Interviewer: The target is a carrier domain-containing protein from Persicobacteraceae: MSPYYEKIKSILVGLKVAEDTIRPEADLINDLGLSSVDVVDLIFSIEAAYDLKIPEEEIHNLLTIKDLEAYIKNNVSLYHREH

The starting antibody Fv, numbered sequentially along each chain, is: VH: EVQLVESGGGLVQPGGSLRLSCAASGFTSSIYAMHWVRQAPGKGLEWVASIRSNGARTYYADSVKGRFTISADTSKNTAYLQMNSLRAEDTAVYYCARLVQPSGKKLLFKFYWGQGTLVTVSS VL: DIQMTQSPSSLSASVGDRVTITCRASQSILSFLAWYQQKPGKAPKLLIYSASNLQSGVPSRFSGSRSGTDFTLTISSLQPEDFATYYCQQLLKAESTFGQGTKVEIK

Designer: Every structure and outcome here is computed, not measured.

Interviewer: What's the predicted binding outcome of VH K105->S/F109->L?

Designer: A large reduction, with no reliable pose. VH F109 sits against target I29, S36 and V39, while VH K105 only grazes target L63. Losing the ring is the likelier cause, though the edits aren't separated. The starting sequence remains the working design.

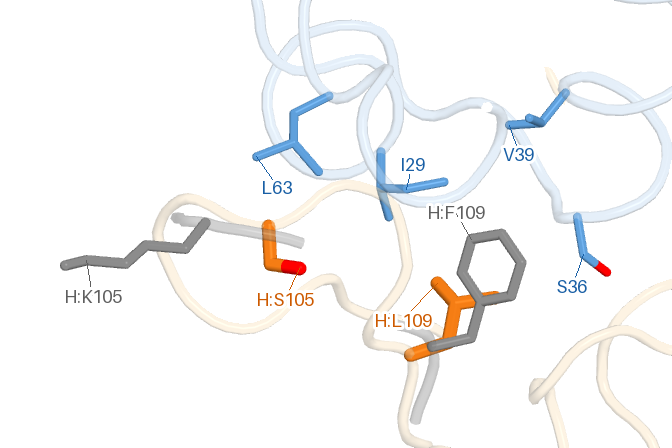
VH K105->S/F109->L, overlaid on the earlier pose, near target I29, S36, V39 and L63, with old side chains gray, new ones orange and target residues blue. Each close-up shows one of several predicted models, with close polar atoms joined by dashes; the text counts only contacts that most of the models share.

Interviewer: True or false: VH R57->G with VL L91->F strengthens predicted binding.

Designer: False; it's essentially unchanged. Glycine gives up VH R57's salt bridges to target D38 and D41, so these seem dispensable in this pairing. VL 91 still hydrogen-bonds to target S36 through its backbone, which either side chain allows. Neither edit is kept.

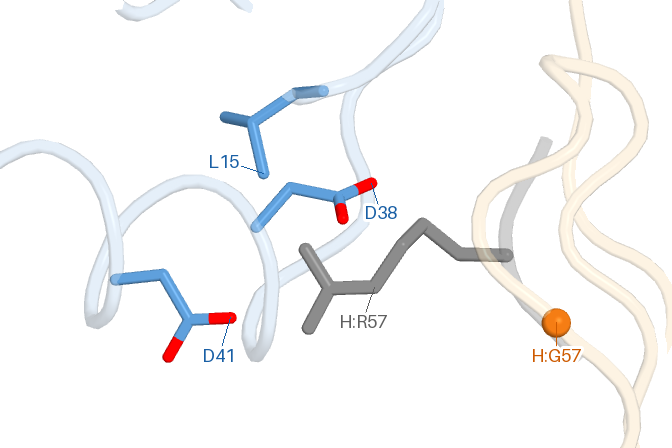
VH R57->G near target L15, D38 and D41.

Interviewer: Tell me if VH G104->F with VL S31->H compromises binding.

Designer: Yes, severely in the prediction, and no dependable pose emerges. The original residues only brush target L63 and H60, respectively. Phenylalanine might disrupt a CDR-H3 turn that needs glycine, but the contacts can't settle it.

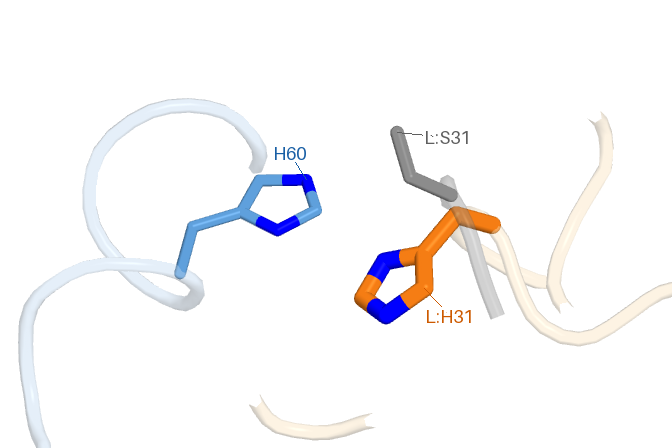
VL S31->H near target H60.

Interviewer: What does VH R52->S do to binding?

Designer: No meaningful shift is predicted. Arginine hydrogen-bonds to the backbone of target L15 and K16 and pairs with target D38, which serine scarcely reaches. New contacts, including VH N54 against target K16, may compensate. The arginine stays.

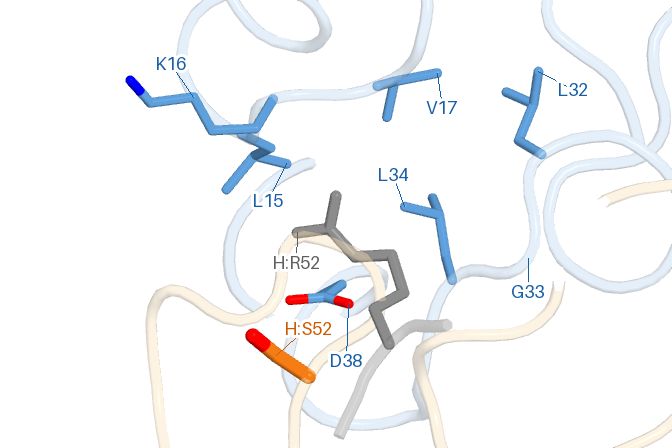
VH R52->S near target L15, K16 and D38.

Interviewer: True or false: VH A33->F strengthens binding.

Designer: True, predicted binding improves. Both residues rest on target S35 from CDR-H1, but the ring offers more surface. VH I31 now meets target L32, and VL L92 gains a backbone hydrogen bond with target V37, suggesting a small resettling of the interface. This becomes the working design.

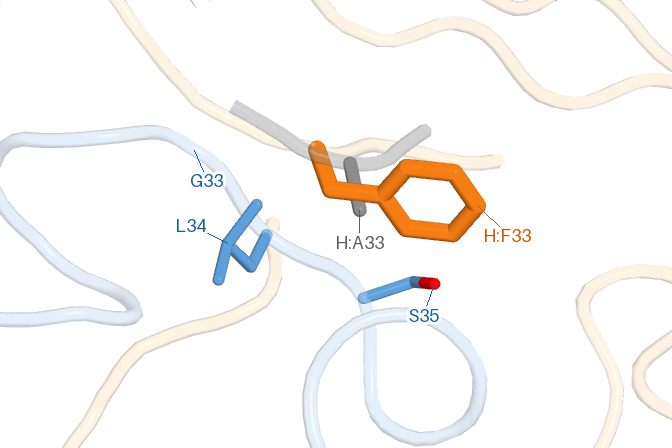
VH A33->F near target G33, L34 and S35.

Interviewer: Does VL L30->A/L92->W compromise binding?

Designer: Yes, it's modelled as weaker. Alanine still touches target E56, with less surface. Tryptophan reaches target V40, but the backbone bond to target V37 disappears. Either change could be responsible, and both are dropped.

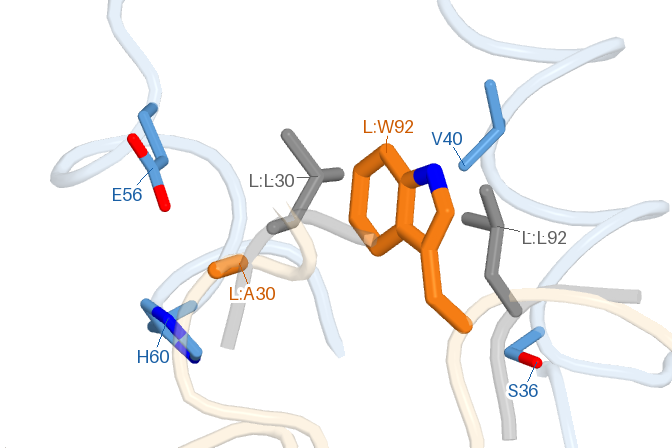
VL L30->A/L92->W near target S36, V40, E56 and H60.

Interviewer: What's the outcome of VH I31->W with VL L30->Y?

Designer: A large predicted improvement. VH 31 trades target L32 for T21, and the VL tyrosine spans target V40 as well as E56. Nearby, VH N54 gains contact with target V17. Broad rings plausibly cover more surface at both ends of the site, though neither earns the credit alone. Both join the working design.

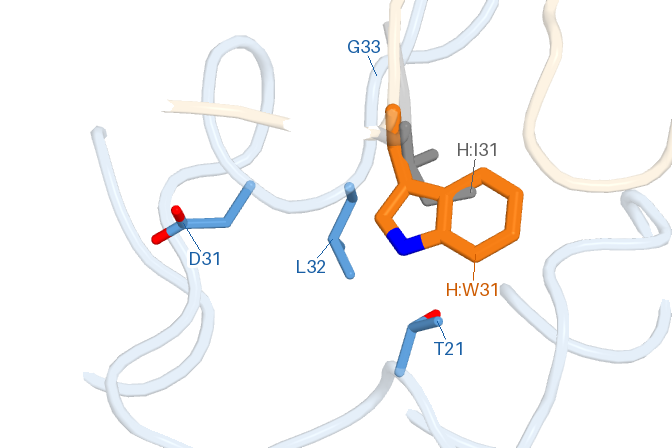
VH I31->W near target T21, D31 and L32.

Interviewer: True or false: VH L107->H strengthens binding.

Designer: False; predicted binding gets weaker. This CDR-H3 position keeps its backbone bonds to target H60, and histidine adds contact with target L63 and a hydrogen bond to the backbone of target L62. The contacts don't explain the decline; partly burying a polar ring may be costly.

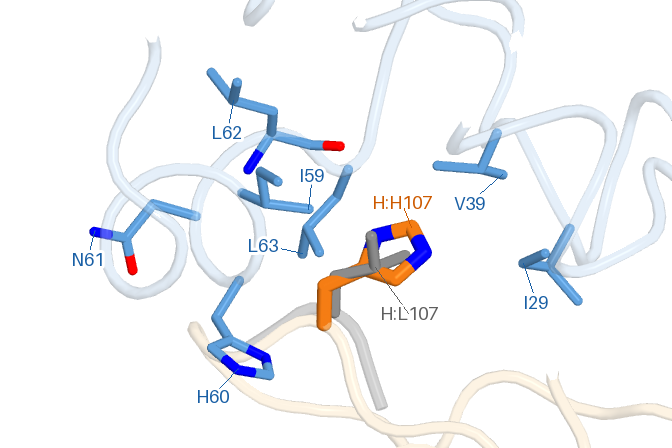
VH L107->H near target H60, L62 and L63.

Interviewer: Tell me if VH R52->G compromises binding.

Designer: Yes, the predicted loss is large. The salt bridge to target D38 and the bonds to the target backbone vanish, and VH N54 loses its hold on target V17, A18 and T21. Serine was tolerated in the starting design, so either glycine loosens CDR-H2 or the working design now relies more on arginine.

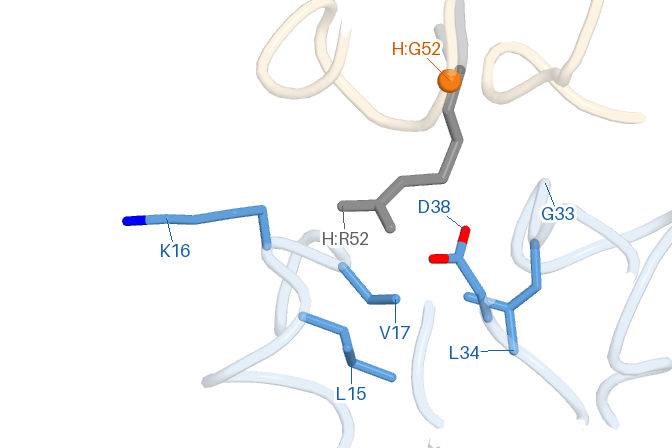
VH R52->G near target L15, K16, L34 and D38.

Interviewer: What happens with VH V100->Y?

Designer: Predicted binding hardly moves. Tyrosine lies against target N30, which valine only skims, but VH S29 loses its hydrogen bond to that residue's backbone, and VH R57 its salt bridge to target D38. The changes seem to cancel, so the working design stands.

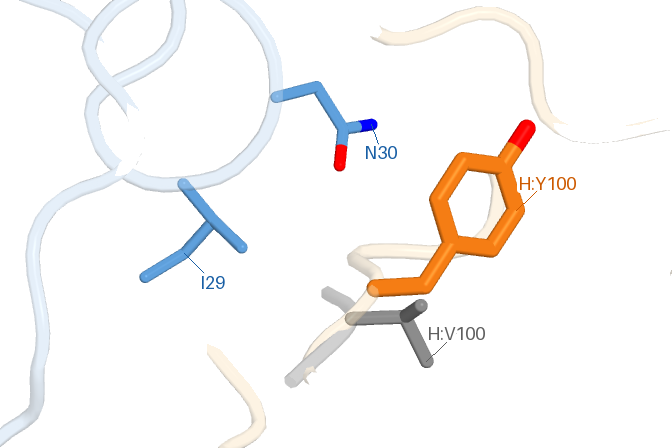
VH V100->Y near target I29 and N30.

Interviewer: True or false: VH Y32->L strengthens binding.

Designer: False; it's predicted to be much weaker. Leucine actually makes more contact with target G33 than tyrosine does, so the contacts offer no explanation. Perhaps the tyrosine supports CDR-H1 between VH W31 and F33.

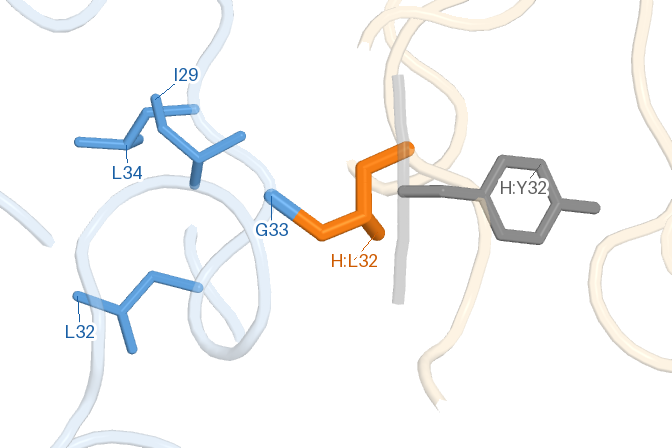
VH Y32->L near target I29, L32 and G33.

Interviewer: Does VH R57->T/L99->R compromise binding?

Designer: Yes, heavily in the model. Threonine loses the salt bridge to target D38. At VH 99, arginine swaps leucine's packing against target I29 and S35 for a hydrogen bond to target S36. An earlier variant tolerated losing VH R57, so I suspect the charge introduced at a nonpolar contact.

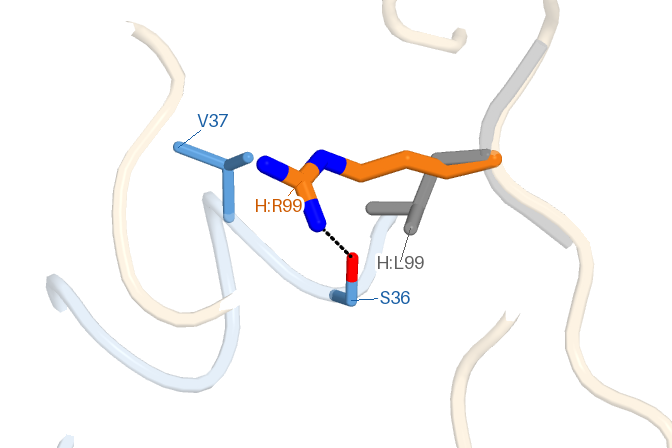
VH L99->R near target S36 and V37, with the old binder overlaid on the new pose.

Interviewer: What's the binding outcome of VH L99->P?

Designer: A large predicted reduction. Proline makes no lasting contact, leaving target I29 and S35 without leucine's cover, and VH W31 leaves target T21. This single edit suggests leucine's reach matters, although proline may also distort the base of CDR-H3.

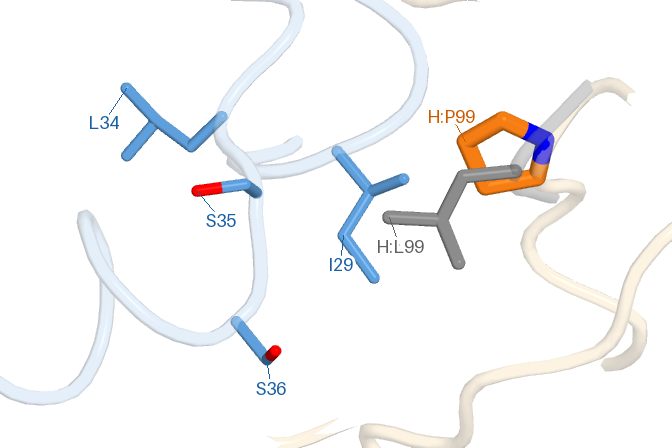
VH L99->P near target I29, S35 and S36.

Interviewer: True or false: VH N54->Y with VL Y30->H strengthens binding.

Designer: False; predicted binding falls sharply. VH N54 hydrogen-bonds to target T21 and the backbone of target A18 and L32. Tyrosine lies against target K16, V17 and A18 but makes none of those bonds. The VL histidine keeps target E56 and loses V40.

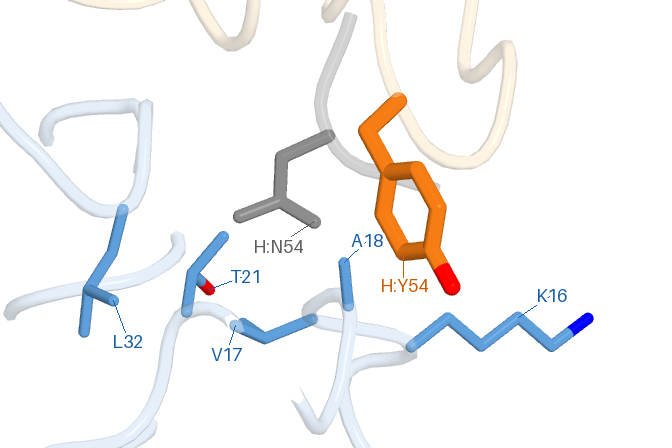
VH N54->Y near target K16, V17, A18, T21 and L32.

Interviewer: Tell me if VH N54->F alone compromises binding.

Designer: Yes, again a large predicted loss. The ring touches target K16 and V17, but all three hydrogen bonds go. A small amide can both donate and accept hydrogen bonds, which apparently suits this exposed target backbone better than either ring. Asparagine stays.

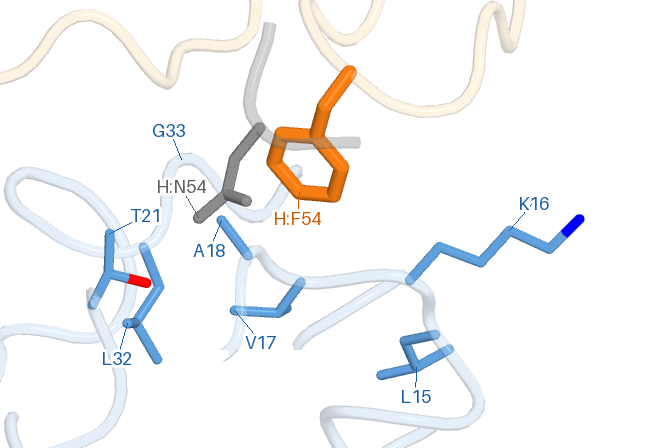
VH N54->F near target K16, V17, A18, T21 and L32.

Interviewer: What comes of VH V100->Y with VL S31->F?

Designer: A predicted improvement. The VH tyrosine again meets target N30. VL S31 hardly reaches target E56, whereas phenylalanine spreads over target E56, I59 and H60. Since the tyrosine alone made little difference, the phenylalanine probably drives the gain, perhaps helped by the pairing. Both enter the working design.

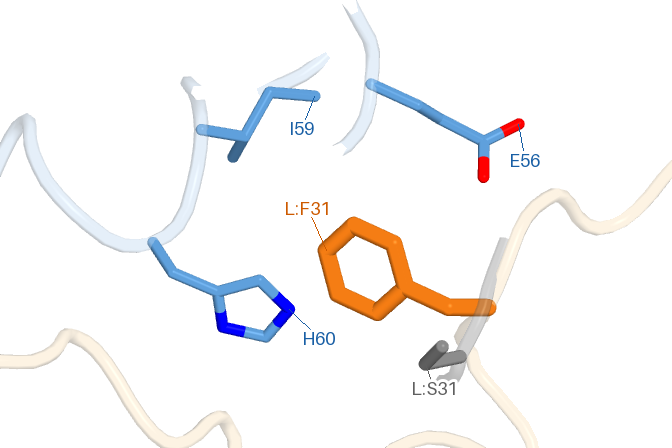
VL S31->F near target E56, I59 and H60.

Interviewer: True or false: VH S30->R/K105->N strengthens binding.

Designer: False; predicted binding is about the same. VH 30 only grazes target N30 before and after, and VH 105 stays at the fringe of target H60 and L63. Both seem too peripheral for these edits to matter, and neither is kept.

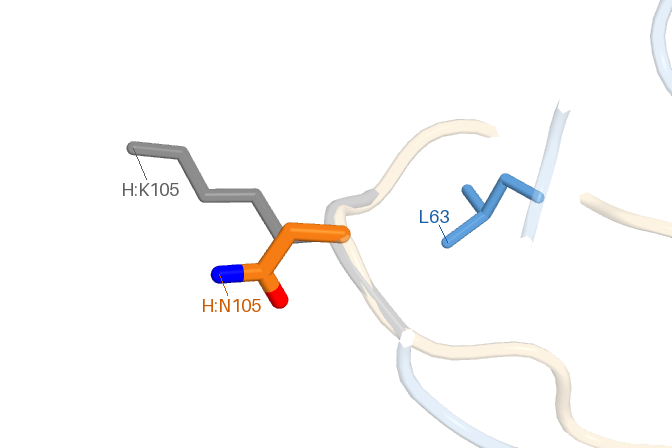
VH K105->N near target L63.

Interviewer: Does VH L99->D with VL F31->S compromise binding?

Designer: Yes, predicted binding is far weaker. Aspartate loses target I29 and brings a negative charge toward an acidic protein. Serine hydrogen-bonds to target E56 but gives up the ring's cover of target I59 and H60. VH N54 also loses its bonds to target A18 and T21. Both edits plausibly contribute, and both are dropped.

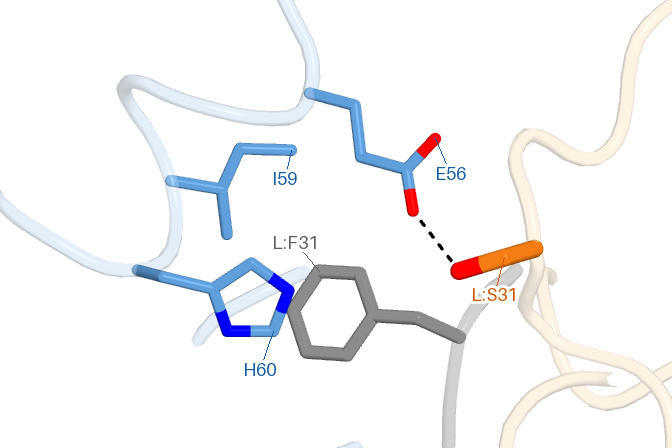
VL F31->S near target E56, I59 and H60.

Interviewer: Which design is best overall?

Designer: The one carrying VH I31->W/A33->F/V100->Y and VL L30->Y/S31->F. It has a confidently modelled interface and is predicted to bind far better than the start: VH: EVQLVESGGGLVQPGGSLRLSCAASGFTSSWYFMHWVRQAPGKGLEWVASIRSNGARTYYADSVKGRFTISADTSKNTAYLQMNSLRAEDTAVYYCARLYQPSGKKLLFKFYWGQGTLVTVSS VL: DIQMTQSPSSLSASVGDRVTITCRASQSIYFFLAWYQQKPGKAPKLLIYSASNLQSGVPSRFSGSRSGTDFTLTISSLQPEDFATYYCQQLLKAESTFGQGTKVEIK

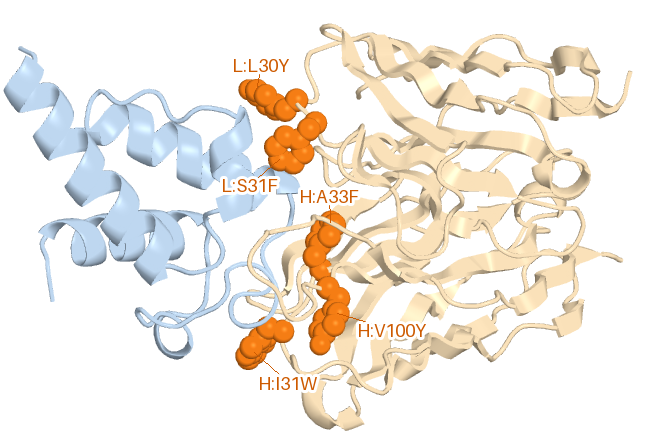
The final complex, with the target pale blue, the binder pale orange and side chains that differ from the start as orange spheres.

Interviewer: What does this target want from a binder?

Designer: The predictions favor aromatic cover around a preserved set of contacts. That means phenylalanine at VH 33 on target S35, and at VL 31 across target E56, I59 and H60. Tryptophan at VH 31, against target T21 and D31, and tyrosine at VL 30, against target F44 and E56, are favored as a pair.

They also favor leucines at VH 99 and 107 beside target I29, with the VH 107 backbone bonded to target H60. Tyrosine is preferred at VH 32 and, less certainly, phenylalanine at VH 109. In CDR-H2, they favor polar groups: VH R52 for target D38 and the nearby backbone, and VH N54 for target A18, T21 and L32.

The edits to avoid are rings at VH 54, glycine at VH 52, histidine at VH 107, and proline or, probably, a charge at VH 99. Added bulk looks useful where it covers more of the target without displacing a network of hydrogen bonds.